# Substitutions in a minibinder against a bacterial DUF3347 domain-containing protein

The starting design was a 72-residue minibinder that met its target, a bacterial DUF3347 domain-containing protein, through an N-terminal loop and two helices.

Target sequence: MFKQTLIIAFTAVAVCSSAVSAQHEHHQHEKEQKKHSEHKMPMNTMPEFNEKELGKVYMHYLHLKSALVASDNKEAGKSAKMLAASLKEVKIMDAAYKDALAVSKASDLAGRRKAFATLSILMADKFKGNLESGEIYVAFCPMANKNKGAYWLSAEKEIKNPYFGDKMLKCGSVKDVIK

Starting binder: QHLKPYKYKNLEELLRELRQQARQLQESARDRYEKIKEKGDPKELEKFMEEYEEMMENFMEYMREKLEEFNQ

Predicted starting complex, target first:
Amino acid sequence: MFKQTLIIAFTAVAVCSSAVSAQHEHHQHEKEQKKHSEHKMPMNTMPEFNEKELGKVYMHYLHLKSALVASDNKEAGKSAKMLAASLKEVKIMDAAYKDALAVSKASDLAGRRKAFATLSILMADKFKGNLESGEIYVAFCPMANKNKGAYWLSAEKEIKNPYFGDKMLKCGSVKDVIK
Amino acid sequence: QHLKPYKYKNLEELLRELRQQARQLQESARDRYEKIKEKGDPKELEKFMEEYEEMMENFMEYMREKLEEFNQ
Repeated sequence: MFKQTLIIAFTAVAVCSSAVSAQHEHHQHEKEQKKHSEHKMPMNTMPEFNEKELGKVYMHYLHLKSALVASDNKEAGKSAKMLAASLKEVKIMDAAYKDALAVSKASDLAGRRKAFATLSILMADKFKGNLESGEIYVAFCPMANKNKGAYWLSAEKEIKNPYFGDKMLKCGSVKDVIK
Repeated sequence: QHLKPYKYKNLEELLRELRQQARQLQESARDRYEKIKEKGDPKELEKFMEEYEEMMENFMEYMREKLEEFNQ
């Protein structure tokens, strides 16, 4: 009884999800009224910070995030070391420095992603009120961190999940924007 | 202040989120399968099937936990 109910519920959710996505995309394809000449493809829109050291910190944070998205454990460790070094140059980021070190010292992706979740929260708090221009997207995946949920920061609206990588690359949504 | 853990306002919001996550899981699985199909590597296919099954189990557990929270 429970096994049958569980299987039916699982199948129904998956089928509904697929049908909704397919319909939405078909209707949007034909109307292309945007004027565009040569838009440079925005690979990421880097904000400007009130302090240059924060820009360097954010750049290293994004490199770490990208390594986690790619599930590249070696590059994630290297990027976390560079992030930690950049955080030493910013006097008021002692807690973020500790979290960056925890990412760098973890031995596998699971440990790095756990520490990255805490780091991301501190980064969001430190960047609020410190942008001169541009924006930072704050994304959230509720299944990350053993279903406790986890945030991350992105220069782009597109969801590329650093906690799951390819296993669930699109998990998440933008929940806040830092301007 | 730190970002707070996200909390759903009501059952309708939770159900909308669950549907979105199911779509995202399916989309990610489809994208991975398409890449594996292009390469034709049976070892990658086996790894994908195991990881997909694990992710589906995690999603079912998440769904159960969150629906139980609303029954409290």

In the binder's loop, Leu3 lay against target Ile121, Ala124 and Tyr151, and Tyr6 against target Phe140. The helices covered target loops around Pro142 and Met143 and from Phe164 to Cys171. All structures and outcomes here were computed, with predicted complexes assessed at the interface, and none was measured. Each variant was made from, and compared with, the best binder so far, termed the parent.

## Asparagine in place of Tyr6, alanine in place of Leu25

Predicted affinity after these substitutions stood below the parent's. Loop residue Tyr6 had packed against target Phe140, and Leu25, in the first helix, against target Met168. Smaller side chains plausibly gave up hydrophobic contact, but the variant could not be placed reliably, and neither substitution was tested alone.

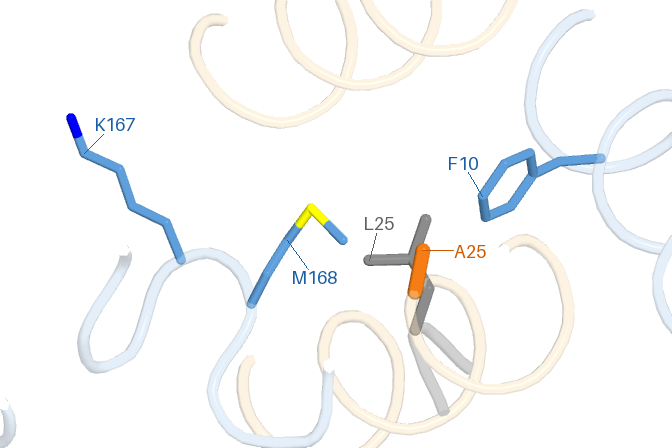
Alanine in place of Leu25 near target Phe10, Lys167 and Met168, with the old side chain gray, the new one orange and target residues blue. Throughout, dashed lines are the polar contacts of just the one model drawn; the text counts only contacts that most of the models share.

## Tyrosine in place of Leu3

Tyrosine at this loop position was a probable improvement, and the variant became the parent. Leucine had touched target Ile121, Ala124 and Tyr151. In a shifted pose, tyrosine kept the latter two, reached target Val138 and Asp176, and hydrogen-bonded to target Lys128 and Asp176. A ring tipped with a hydroxyl appeared to suit this hydrophobic patch with charged edges.

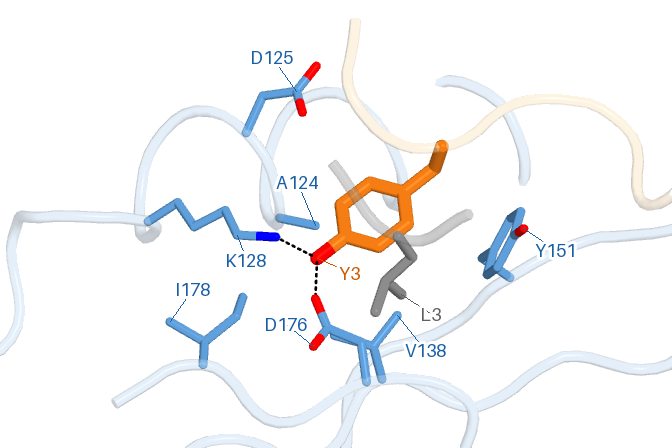
Tyrosine in place of Leu3 among target Ala124, Lys128, Val138, Tyr151 and Asp176.

## Threonine in place of Gln21, aspartate in place of Glu51

This pair was a winner for predicted binding by a large margin and was carried forward. In the first helix, Gln21 had rested on target Pro142, whereas threonine rested on target Met143. In the second, aspartate kept Glu51's packing against target Lys167 but lost its salt bridge, which binder Glu54 took over.

As the pose moved, binder Tyr3 gained target Ile121, while binder Gln24 and Asn58 lost hydrogen bonds. Shorter side chains may have allowed a better fit, although neither could be credited individually.

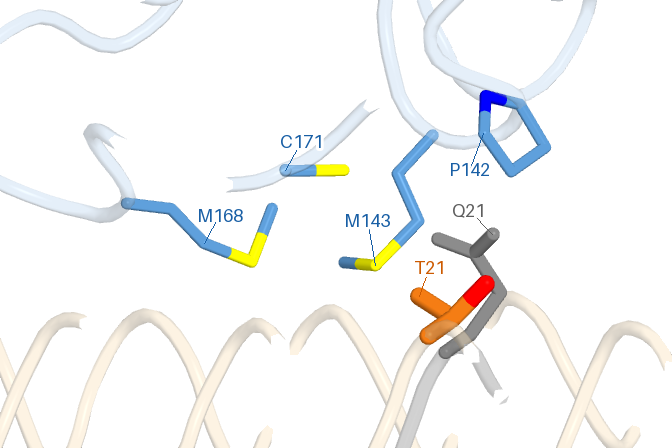
Threonine in place of Gln21 near target Pro142, Met143, Met168 and Cys171.

## Isoleucine in place of Lys47

The isoleucine variant roughly matched the parent in the predictions and was not kept. Lys47, in the second helix, had sat near the like charge of target Lys167, and isoleucine made no lasting contact. Any repulsion removed was apparently minor.

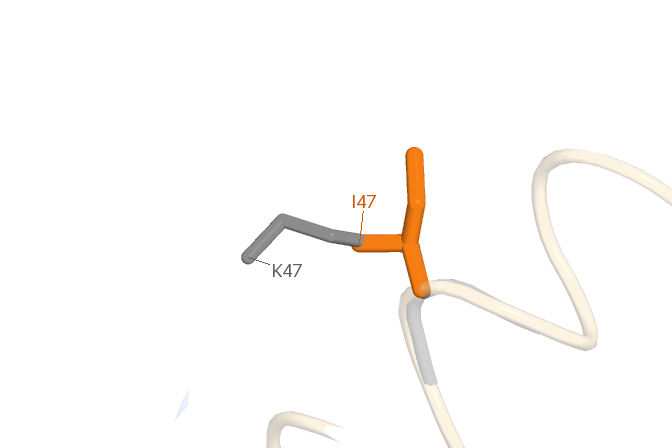
Isoleucine in place of Lys47, with the old binder overlaid on the new pose and no target residue close enough to draw.

## Glutamate in place of Arg32

With glutamate here, predicted affinity stood far below the parent's. Arg32, in the first helix, had packed against target Asp166, and glutamate set a negative charge beside that acid, probably repelling it. The pose shifted, and binder Ser28 lost its hydrogen bonds to the backbone of target Leu169 and Lys170. The salt bridge to target Lys167 passed from binder Glu54 to Asp51.

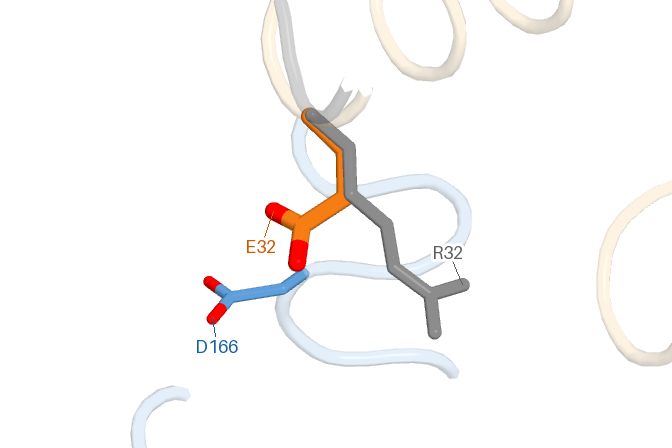
Glutamate in place of Arg32 beside target Asp166, with the old binder overlaid on the new pose.

## Leucine in place of Asp31, methionine in place of Lys35

These first-helix substitutions were probably a wash for binding, and the parent was retained. Leucine replaced Asp31's salt bridge to target Lys170 with packing, while neither residue at position 35 held a steady contact. Binder Arg32 gained a salt bridge to target Asp166, so gains may have offset the loss.

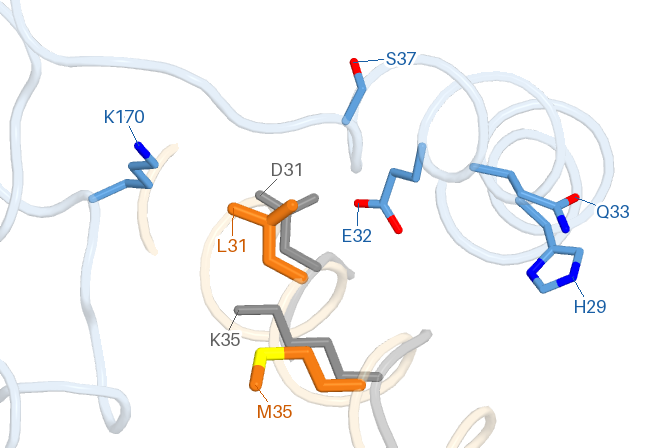
Leucine in place of Asp31 and methionine in place of Lys35 near target His29, Glu32, Gln33, Ser37 and Lys170.

## Lysine in place of Arg32, glutamine in place of Glu38

This pair lost to the parent on predicted binding. Lysine still packed against target Asp166 and even formed a salt bridge with it, while position 38, also in the first helix, had no stable contact before or after. These contacts did not explain the decline. Arginine's broad guanidinium group may have offered more than charge, but a role for Gln38 could not be excluded.

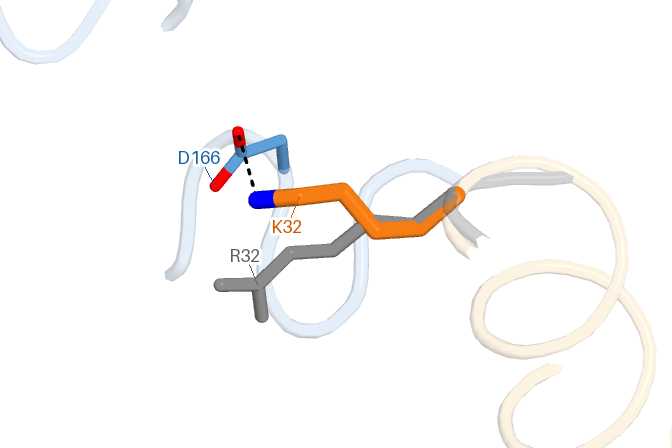
Lysine in place of Arg32 beside target Asp166, with the old binder overlaid on the new pose.

## Methionine in place of Glu17, asparagine in place of Arg32

In the predictions, this first-helix variant greatly underperformed the parent. Glu17 had packed against target Pro142, whereas methionine only grazed target Lys175. The short, neutral asparagine hardly reached target Asp166. Binder Lys35 formed a salt bridge to that aspartate, but binder Glu54 lost its own to target Lys167. The result again suggested a preference for Arg32, though either substitution could have contributed.

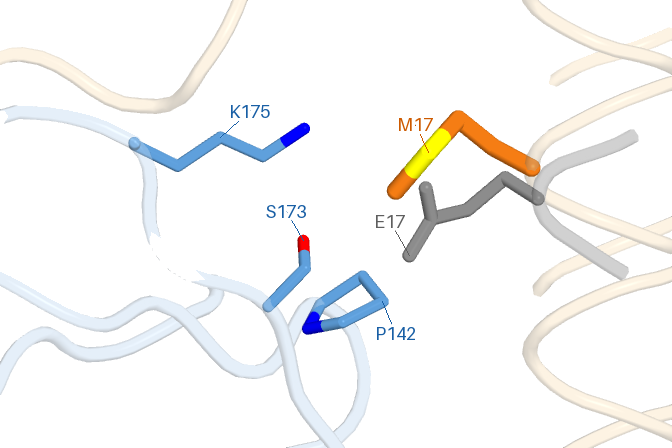
Methionine in place of Glu17 near target Pro142, Ser173 and Lys175.

## Asparagine in place of Glu65

Computed affinity with asparagine stood about level with that of the parent, which was retained. Glu65, in the second helix, had hydrogen-bonded to target Asn147. The shorter residue lost that link, but binder Asn58 gained a backbone hydrogen bond with the same partner, perhaps compensating.

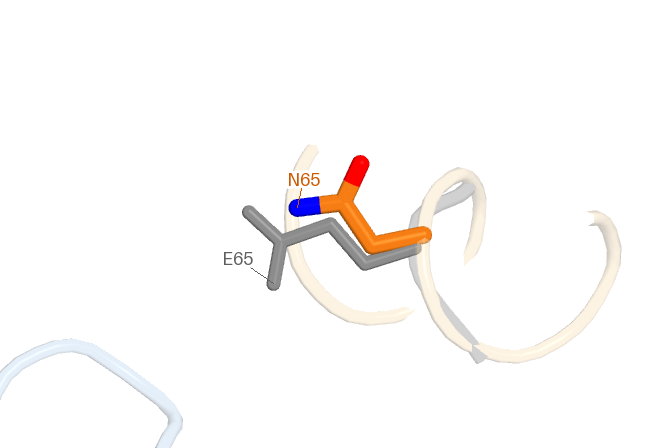
Asparagine in place of Glu65, with the old binder overlaid on the new pose and no target residue within drawing range.

## Asparagine in place of His2, glutamate in place of Met60

Together these probably left binding unchanged, and they were not adopted. Loop residue His2 had brushed target Asp125 and Lys128, and Met60, in the second helix, had packed against target Ile7. Neither replacement kept a consistent contact, suggesting that the originals contributed little.

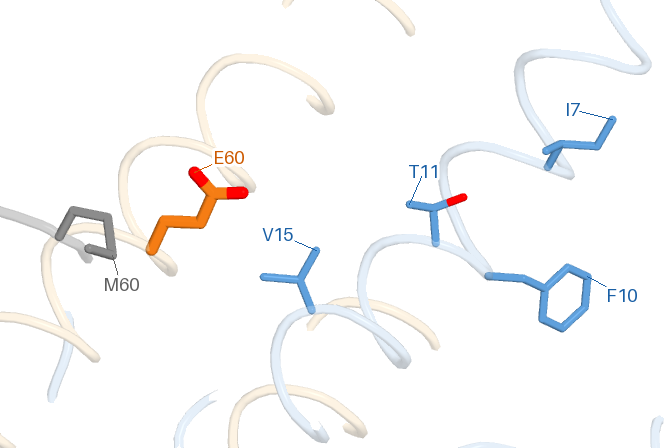
Glutamate in place of Met60 near target Ile7, Phe10, Thr11 and Val15.

## Lysine in place of Met56, methionine in place of Tyr62

This second-helix pair won on predicted binding and became the parent. Lysine gave up Met56's contact with target Thr11, while methionine packed against target Pro142, Met143 and Asn147, as tyrosine had. In the shifted pose, binder Tyr6 reached target Lys175, and binder Asn58 regained its backbone hydrogen bond with target Asn147. Flexible methionine may have fitted this loop more easily, but its effect was not isolated.

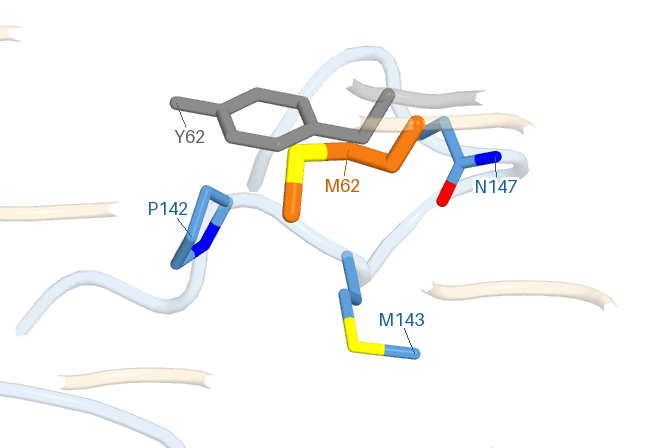
Methionine in place of Tyr62 against target Pro142, Met143 and Asn147.

## Proline in place of Tyr8

The proline variant was predicted to match the parent and was set aside. Loop residue Tyr8 had only skimmed target Phe140 and Pro142, and proline held no contact. Binder Glu17 lost a salt bridge to target Lys175, and binder Lys66 a hydrogen bond to the backbone of target Asn147, without evident cost.

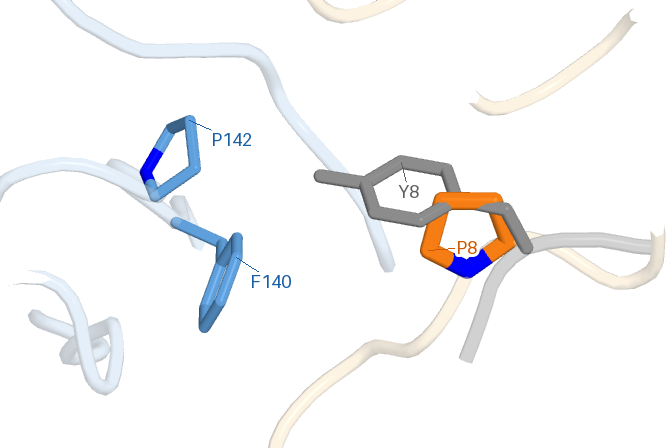
Proline in place of Tyr8 near target Phe140 and Pro142.

## Threonine in place of Leu15, aspartate in place of Glu27

Modelled affinity after these first-helix substitutions stayed about level, leaving the parent in place. Threonine lost Leu15's packing against target Ile8, and the shorter aspartate weakened position 27's contact with target Lys170. Both contacts seemed dispensable.

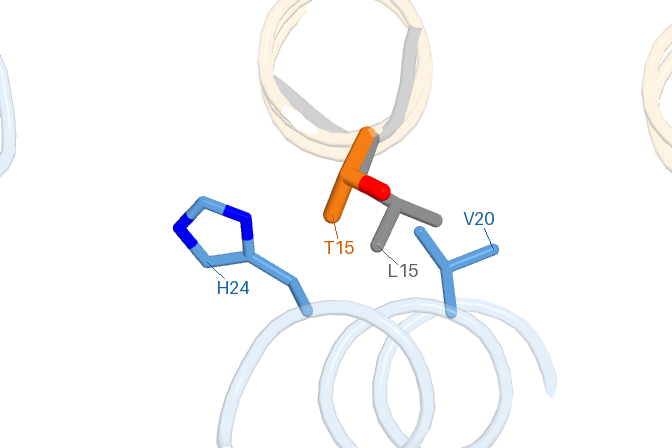
Threonine in place of Leu15 near target Val20 and His24, with the old binder overlaid on the new pose.

## Lysine in place of Leu67

Lysine late in the second helix was a probable wash and was not kept. Leucine had made only glancing contact with target Thr5 and Ala9, so there was presumably little to lose when lysine held none. Elsewhere, binder Thr21 gained target Pro142, and binder Lys66 lost its hydrogen bond to target Asn147.

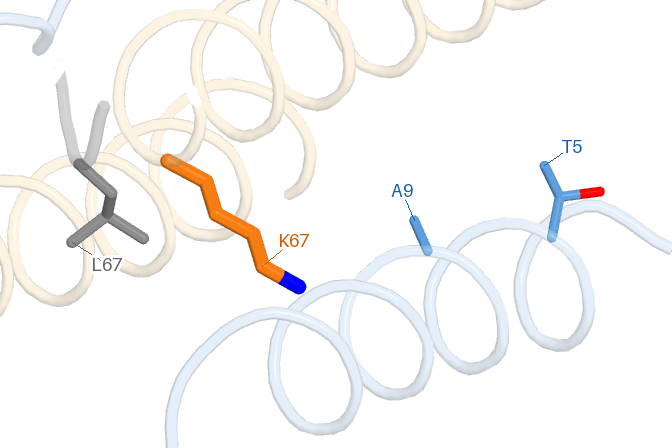
Lysine in place of Leu67 near target Thr5 and Ala9.

## Asparagine in place of Gln1

This substitution was neutral for predicted binding and was not adopted. Both amides only just touched target Asp125, so side-chain length at the loop's tip appeared unimportant.

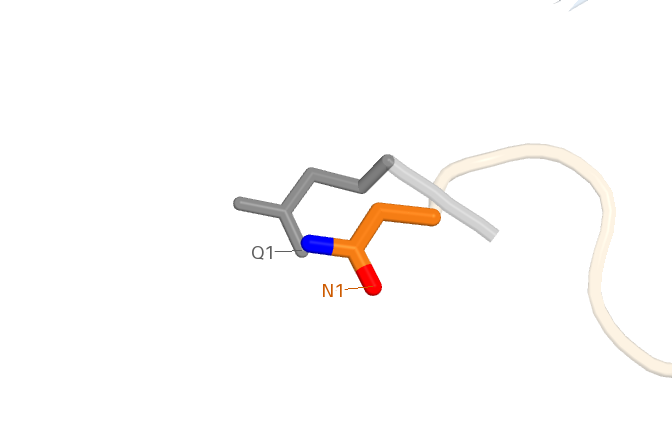
Asparagine in place of Gln1, with the old binder overlaid on the new pose and no target residue near enough to draw.

## The resulting design and the target's preferences

The best design carried Tyr3, Thr21, Asp51, Lys56 and Met62. Its interface was modelled with confidence, and its predicted binding far exceeded that of the starting design.

Final binder: QHYKPYKYKNLEELLRELRQTARQLQESARDRYEKIKEKGDPKELEKFMEDYEEMKENFMEMMREKLEEFNQ

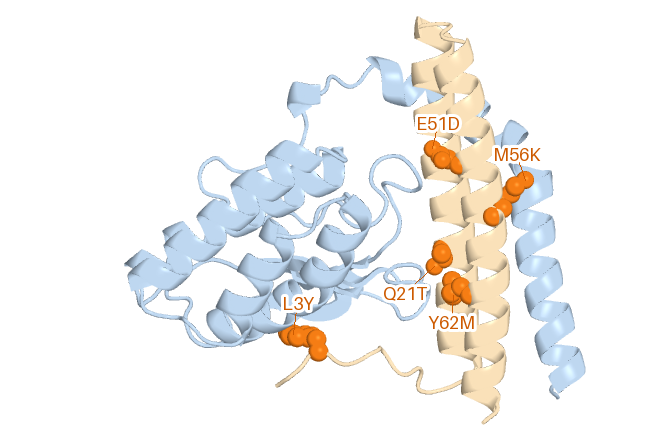
The whole final complex, with the target pale blue, the binder pale orange and side chains that differ from the start as orange spheres.

The predictions favored tyrosine at binder position 3, covering target Val138 and Tyr151 and hydrogen-bonding to target Asp176, and arginine at position 32 against target Asp166. They also favored the compact Thr21, on target Met143, together with Asp51, on target Lys167, and flexible Met62, on the target's Pro142 loop, together with Lys56. Binder Met55 and Phe59 supplied hydrophobic packing against target Met168 and Met143, respectively, but were never varied.

Peripheral binder positions such as 1, 8, 47, 65 and 67 tolerated the changes tried, and an added salt bridge did not guarantee a predicted gain. The predictions argued against shrinking binder Tyr6 and Leu25 together, and against replacing Arg32, most clearly with an acid facing target Asp166.